# Recognition of a bacterial response regulator by a minibinder

The target was a bacterial response regulator, possibly a single domain of it. Its binding site spanned a short strand and the neighboring helices, where a nonpolar patch lay among charged side chains.

Target sequence: MKTSLRALLVEDSEDDAMLVVRQLRDSGYTVTWERVETAGTMRAALDRRTWDIVICDYQLPSFDGLAALRLLHEAGLDLPVIIVSGTIGEDIAVGAMKAGAHDYLMKGQLARLAPAVERELREAASRRERRLVG

Starting binder sequence: MDEELEELIEELEELIEELPEEKRQYESLQHFYRYFRRQHRRGGRGMRRIRRILRDFLEWARRKFPRYLRRFRQ

Predicted structure:
Amino acid sequence: MKTSLRALLVEDSEDDAMLVVRQLRDSGYTVTWERVETAGTMRAALDRRTWDIVICDYQLPSFDGLAALRLLHEAGLDLPVIIVSGTIGEDIAVGAMKAGAHDYLMKGQLARLAPAVERELREAASRRERRLVG
Amino acid sequence: MDEELEELIEELEELIEELPEEKRQYESLQHFYRYFRRQHRRGGRGMRRIRRILRDFLEWARRKFPRYLRRFRQ
Repeated sequence: MKTSLRALLVEDSEDDAMLVVRQLRDSGYTVTWERVETAGTMRAALDRRTWDIVICDYQLPSFDGLAALRLLHEAGLDLPVIIVSGTIGEDIAVGAMKAGAHDYLMKGQLARLAPAVERELREAASRRERRLVG
Repeated sequence: MDEELEELIEELEELIEELPEEKRQYESLQHFYRYFRRQHRRGGRGMRRIRRILRDFLEWARRKFPRYLRRFRQ
């Protein structure tokens, strides 16, 4: 039995997006996904459906992970966000984490993506449960 | 040798040691711990920037894992 996952990918490279999707599928997820690379397309994707997680490449020229985090905050969404990056400096990565990202991975370590996703989905479910009970 | 950076790295080590084993395996904790250890061994210019990054990372980690880090909450 495969676990269903709705993943919004903030990424300008179709190849890199497919690497992320493949990694999640190889780990047992049935992945529904959409790739966005602009604020406008991200807003539209968020309006069209609910998502379980955002996986965000921070290296991009026109719409970076910090902007994606701000957009989620402005929309009032408490979605898990994992930054996946190939080439950014550690100061930029920590800045994104302070701004709301829930975890960070190097693109060379995508084998660790599915465990990271599983952890953040569990934490998000725990946050929702605490809100419902309390 | 940058003594302030060494002290901050020790704070990060203590934070990681206080976490349950499951939480110690967060890739971000492992990645940044290795990064800061490497920068400390190198030394040289930019240590003020490296200290700033480590302080910011510690702030994030404490917010990420608050219930496991009781001595840092007081």

The patch included target Val94, Met97 and Tyr104, with Glu90, Asp91, Lys98, Asp103, Arg112, Arg119, Glu120, Arg122 and Glu123 around it. The binder had 74 residues, so all higher numbers below belong to the target and the rest to the binder. All structures and binding outcomes were computed, and none was tested by experiment. Each candidate was compared with its parent sequence, the best design up to that point.

1. Ile53→Thr ranked better and became the parent sequence. In the binder's fourth helix, both side chains rested against target Asp91 and Val94. The smaller, more polar threonine may have suited this boundary between charged and nonpolar surface. Elsewhere, Phe32 reached Ala93 and Arg67 moved away from the like-charged Arg130, although polar links from Lys23 to Glu123 and from Tyr26 to Glu120 were lost.

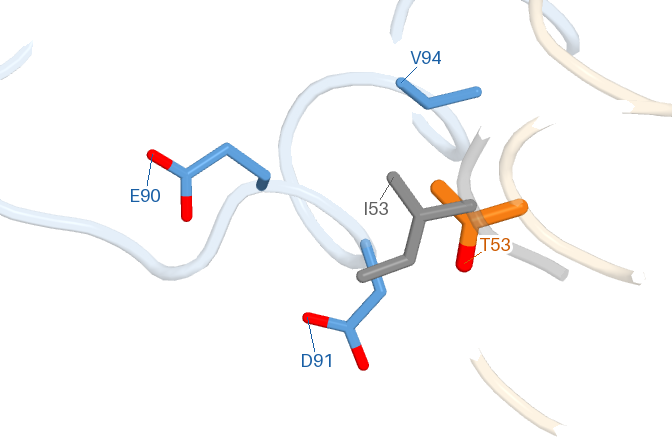
Ile53→Thr near target Glu90, Asp91 and Val94, with the old side chain gray, the new one orange and target residues blue. Dashes in these pictures mark polar contacts in a single prediction; a bond that most other predictions lack is treated as absent in the text.

2. Tyr26→Ala + Glu27→Pro + Ser28→Ala gave a predicted gain and was carried forward. Ala26, in the loop before the third helix, surrendered most of the tyrosine's contact. Pro27 lost the glutamate's salt bridge to Arg112 but lay against Asp103, Leu105 and Ala116. Where Ser28 had hydrogen-bonded to Asp103, Ala28 touched Met97 and used its backbone to bond with Asp103 and the Tyr104 backbone. Proline suits the start of a helix and may have helped seat it against the strand, though no mutation was isolated.

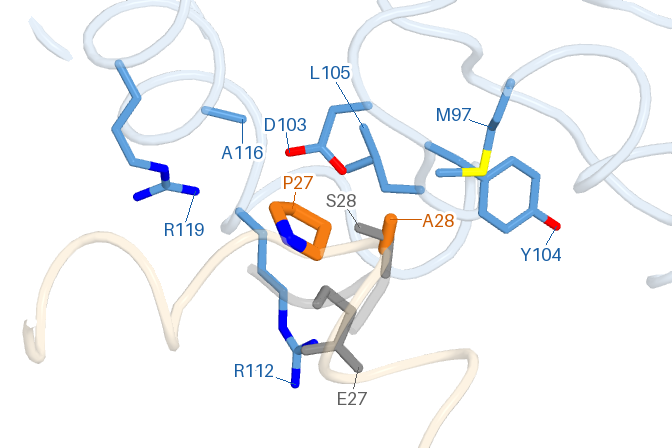
Glu27→Pro + Ser28→Ala near target Met97, Asp103, Tyr104, Leu105 and Ala116.

3. Gln25→Leu + Gln30→Tyr + Phe57→Tyr ranked far worse, with no reliable model of the complex. In the parent sequence, the Gln25 backbone bonded to Arg119, Gln30 grazed Arg112, and Phe57 covered Val94 and Met97. Burying a hydroxyl on that nonpolar pair was one possible cost.

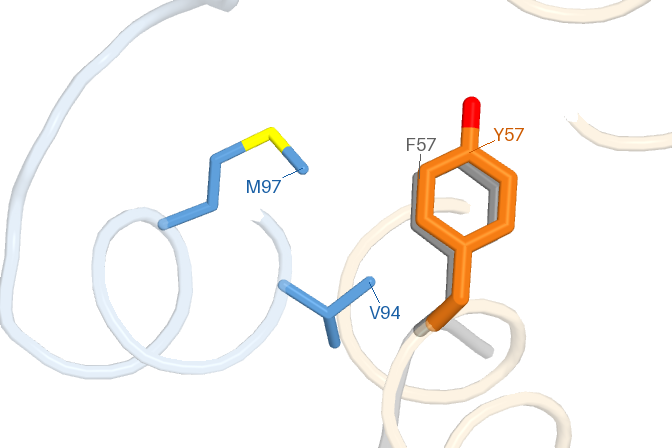
Phe57→Tyr beside target Val94 and Met97.

4. Gln25→Tyr + Pro27→Asn + His31→Tyr was expected to be a much weaker binder and could not be placed with confidence. His31 had hydrogen-bonded to Glu90 while touching Tyr104 and Met106. A longer ring there, or the loss of proline's rigidity, may have unsettled the third helix.

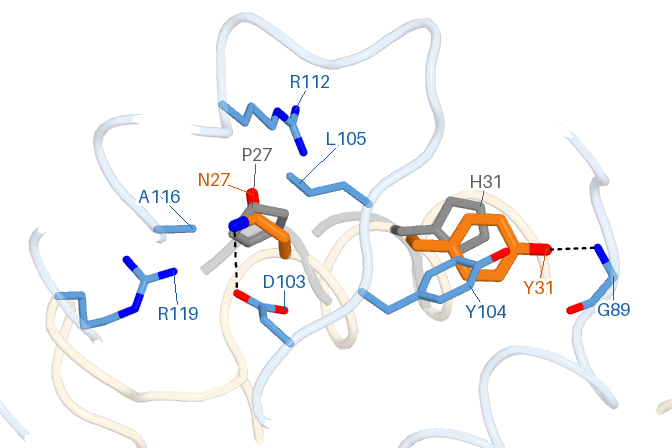
Pro27→Asn + His31→Tyr near target Asp103, Tyr104, Leu105 and Ala116.

5. Glu22→Leu + Phe32→Tyr + Asp56→Asn brought a large predicted loss and left the binding mode uncertain. The charges that had paired Glu22 with Arg122 and Asp56 with Lys98 were removed. Phe32 had nestled among Glu90, Val94, Met97 and Tyr104, where an added hydroxyl may not have fitted.

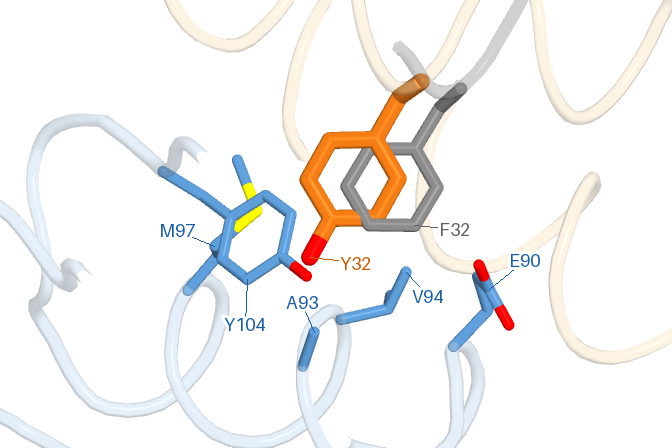
Phe32→Tyr, overlaid on the parent pose, among target Glu90, Val94, Met97 and Tyr104.

6. Asp56→Gly + Glu59→Val + Arg62→Tyr + Pro66→Arg was predicted to bind more tightly and became the parent sequence. Both acids gave up salt bridges to Lys98, Gly56 only brushed the target, and the other three new residues made no lasting contact. New contacts appeared elsewhere: Gln30 hydrogen-bonded to Arg112, Tyr68 bonded to Glu123, and Arg67 lay against Arg130. The benefit may thus have been indirect, through a resettling of the fourth helix.

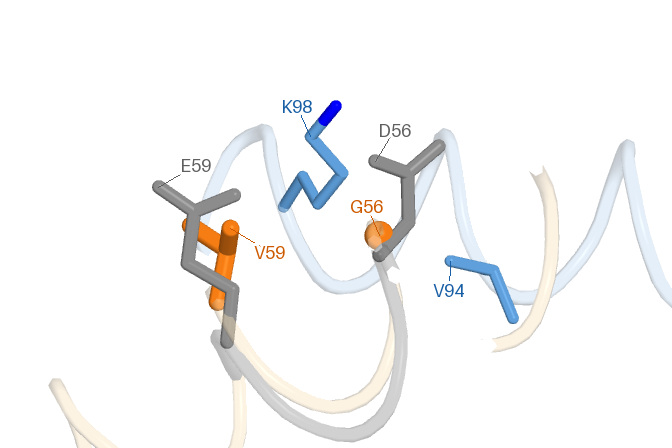
Asp56→Gly + Glu59→Val beside target Val94 and Lys98.

7. Lys23→Arg + Gln25→Trp + Ala26→Asn + Phe32→Leu ranked far worse and yielded no dependable complex. In this parent sequence, Lys23 again paired with Glu123. Altering that pair, crowding the loop or replacing the broad Phe32 ring on the nonpolar patch could each have contributed.

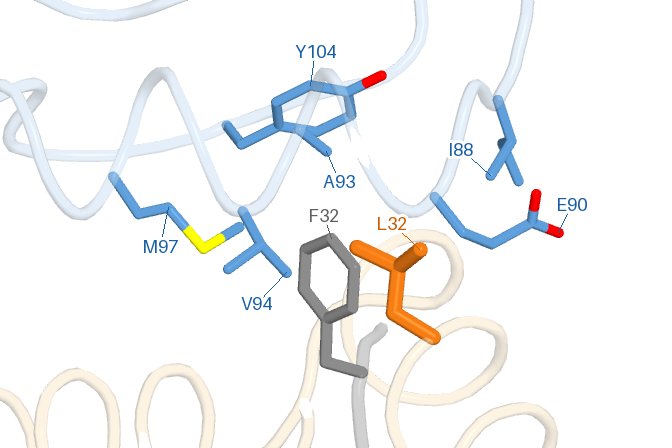
Phe32→Leu among target Glu90, Val94, Met97 and Tyr104.

8. Glu22→Phe + Ala26→Val + Tyr35→Val + Arg63→Tyr was predicted to bind much more weakly, in no well-defined orientation. Glu22 had paired with Arg122, Tyr35 had leaned on Glu90, and Arg63 had bonded to the Lys98 backbone. The replacements probably lacked the charge or geometry to maintain these contacts.

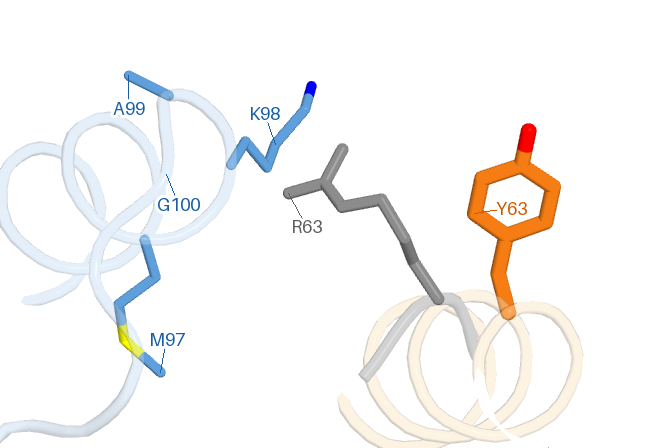
Arg63→Tyr, overlaid on the parent pose, near target Met97, Lys98, Ala99 and Gly100.

9. Ala26→Leu + Lys64→Leu + Arg67→Asn produced a large predicted loss. Leu26 made fuller contact with Asp103 and Arg119, but the Gln25 backbone bond to Arg119 disappeared. Leu64 merely touched His102, whereas lysine had bonded to its backbone and paired with Glu120. Asn67 lost the arginine's salt bridge to Glu123. The added packing apparently could not repay these polar losses.

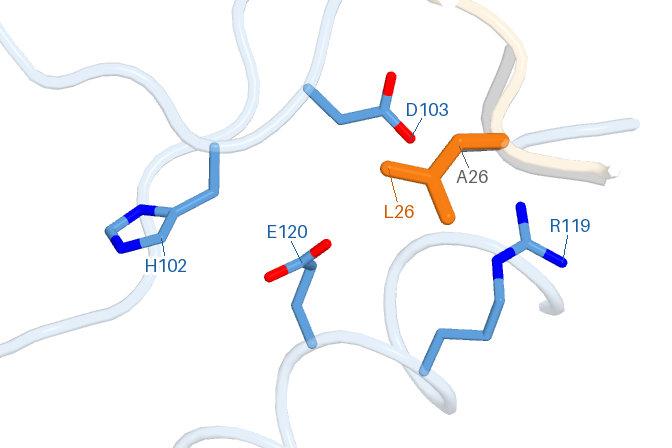
Ala26→Leu near target His102, Asp103, Arg119 and Glu120.

10. Glu22→Leu + Pro27→Arg + Arg34→Lys + Tyr68→Ile ranked far worse, without a trustworthy placement. Pro27 had fitted against Asp103, Leu105, Arg112 and Ala116, where a long, positive side chain may have met crowding and repulsion. The groups linking Glu22 to Arg122 and Tyr68 to Glu123 were also removed.

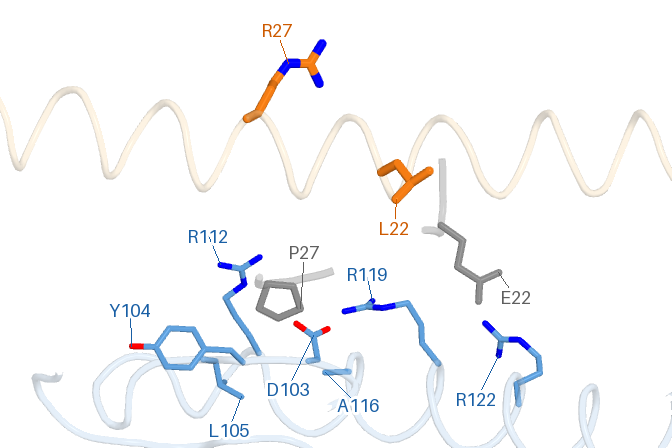
Pro27→Arg + Glu22→Leu, overlaid on the parent pose, near target Leu105, Arg112, Arg119 and Arg122.

11. Glu22→Lys + Pro27→Lys + Arg67→Met was expected to be a far weaker binder, and its position remained unresolved. The lysines replaced residues that had faced Arg122 and Arg112, suggesting charge repulsion. Methionine could not reproduce the Arg67 salt bridge to Glu123.

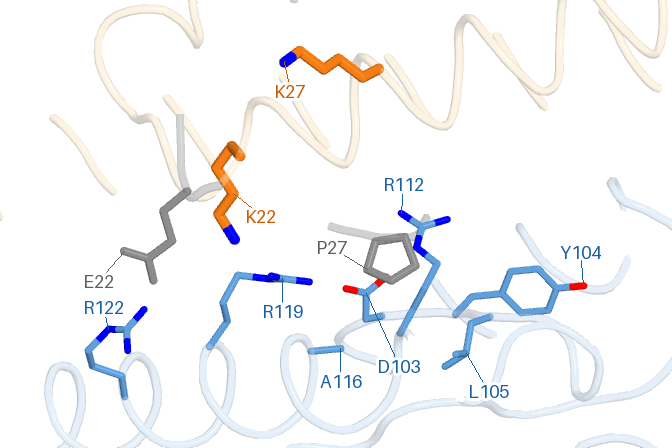
Pro27→Lys + Glu22→Lys, overlaid on the parent pose, near target Leu105, Arg112, Arg119 and Arg122.

12. For Lys23→Leu + Arg34→Tyr + Tyr35→Glu + Arg63→Lys, the predicted loss was large and no convincing complex emerged. Leucine could not pair with Glu123, and Glu35 put an acid where tyrosine had touched Glu90. Lys63 kept the arginine's charge, but perhaps not its bond to the Lys98 backbone.

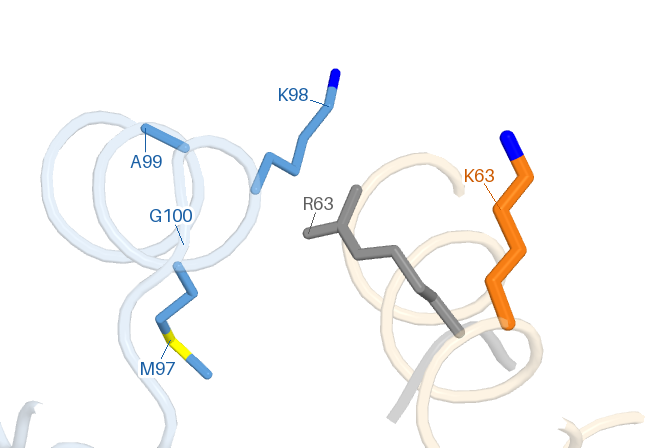
Arg63→Lys, overlaid on the parent pose, near target Met97, Lys98, Ala99 and Gly100.

13. Arg34→Phe ranked far worse. Arg34 had sat near the like-charged Arg112, so removing it might have seemed helpful. Yet phenylalanine found no stable partner, and the binder shifted, losing packing of Glu22 on Arg119, Pro27 on Arg112 and Thr53 on Asp91. The arginine's own contacts did not explain its value.

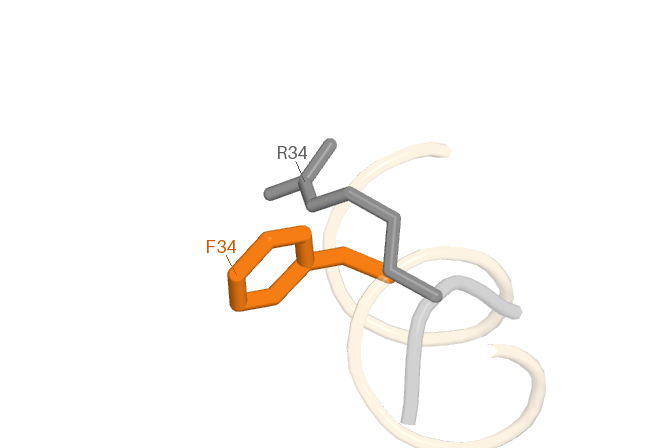
Arg34→Phe, with the parent binder overlaid on the new pose and no target residue close enough to draw.

14. Lys23→Arg + Arg34→Asp + Tyr35→Ser + Gly56→Trp was predicted to bind far more weakly and had no reliable orientation. Serine removed the ring that had rested on Glu90, while tryptophan may have crowded Val94 and Lys98. Any attraction between Asp34 and Arg112 was apparently insufficient.

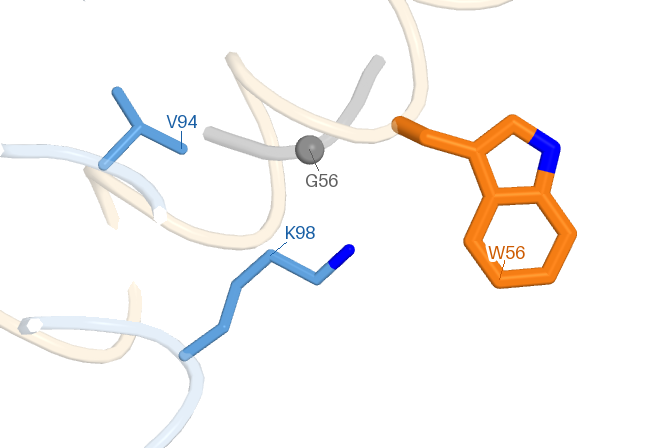
Gly56→Trp, overlaid on the parent pose, beside target Val94 and Lys98.

15. Gln25→Lys + Phe32→Met + Trp60→Tyr + Arg63→Leu led to a large predicted loss and an uncertain complex. Phe32 and Trp60 had both touched Met97, while Trp60 and Arg63 had bonded to the backbones of Ala101 and Lys98, respectively. Central packing and adjacent hydrogen bonds may have suffered together.

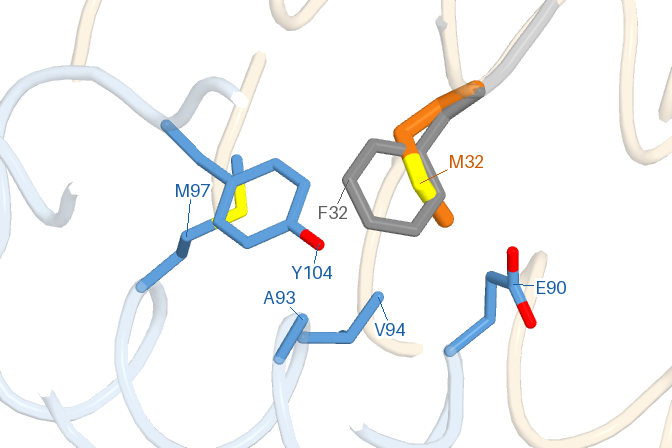
Phe32→Met, overlaid on the parent pose, among target Glu90, Val94, Met97 and Tyr104.

16. Lys23→Val ranked far worse, leaving no credible binding mode. Valine could not form the salt bridge to Glu123, but candidate 1 had ranked better despite losing that bridge. The branched valine, a poor helix former, may therefore also have disturbed the second helix.

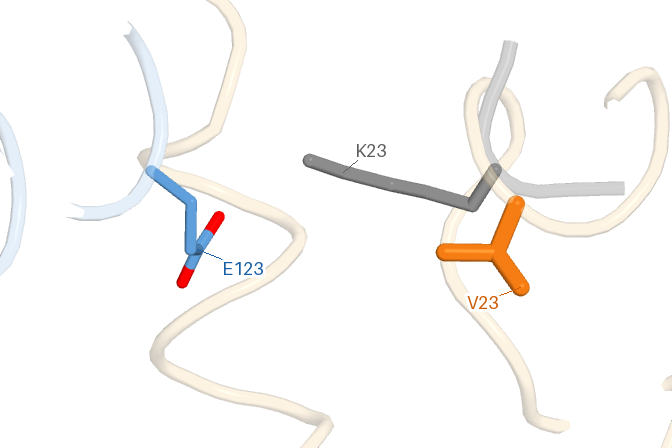
Lys23→Val, overlaid on the parent pose, beside target Glu123.

17. Ala26→Ser + Pro27→Ala + Phe32→Leu + Lys64→Gln was expected to be a much weaker binder and could not be docked reliably. It removed the proline ring beside Leu105, the aromatic ring on the central patch and the charge facing Glu120. Their separate costs could not be distinguished.

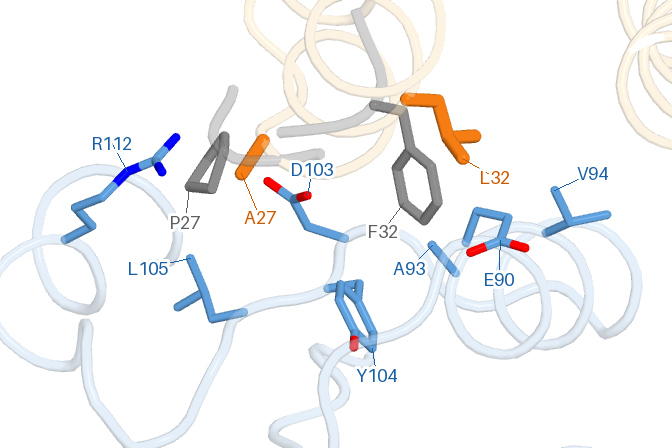
Pro27→Ala + Phe32→Leu near target Glu90, Val94, Tyr104 and Leu105.

Candidate 6 was the best design overall, ranking far better than the start, with a confidently modeled interface. It carried Tyr26→Ala + Glu27→Pro + Ser28→Ala + Ile53→Thr + Asp56→Gly + Glu59→Val + Arg62→Tyr + Pro66→Arg.

Final binder sequence: MDEELEELIEELEELIEELPEEKRQAPALQHFYRYFRRQHRRGGRGMRRIRRTLRGFLVWAYRKFRRYLRRFRQ

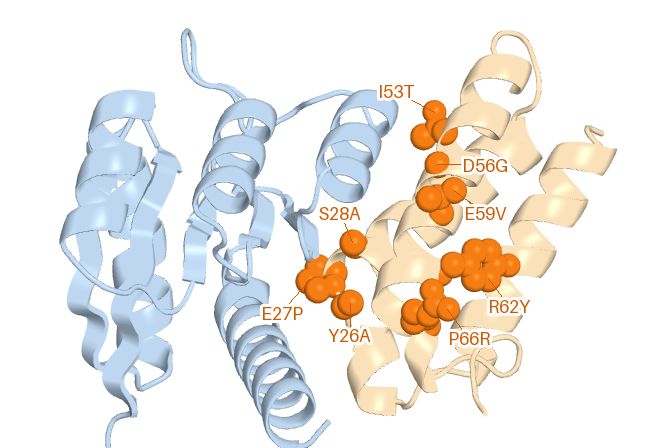
The final complex, with the target pale blue, the binder pale orange and side chains that differ from the start as orange spheres.

The predictions favored an aromatic center, with binder Phe32, Phe57 and Trp60 covering the patch around target Met97, flanked by His31, Tyr35 and the small, polar Thr53. Along the target strand they favored compact Pro27 and Ala28, with hydrogen bonds from the Ala28 backbone. At the rim, the preferred design offered an acid at 22 to Arg122, bases at 23, 64 and 67 to Glu120 and Glu123, and donors at 60, 63 and 64 to the target backbone. Salt bridges to Lys98 appeared dispensable.

The clearest changes to avoid were Lys23→Val and Arg34→Phe, each a large predicted loss by itself. Candidates that replaced Glu22, Pro27, Phe32, Tyr35, Arg63 or Lys64 also consistently ranked far worse, although those mutations always came with others and their individual weight remained uncertain.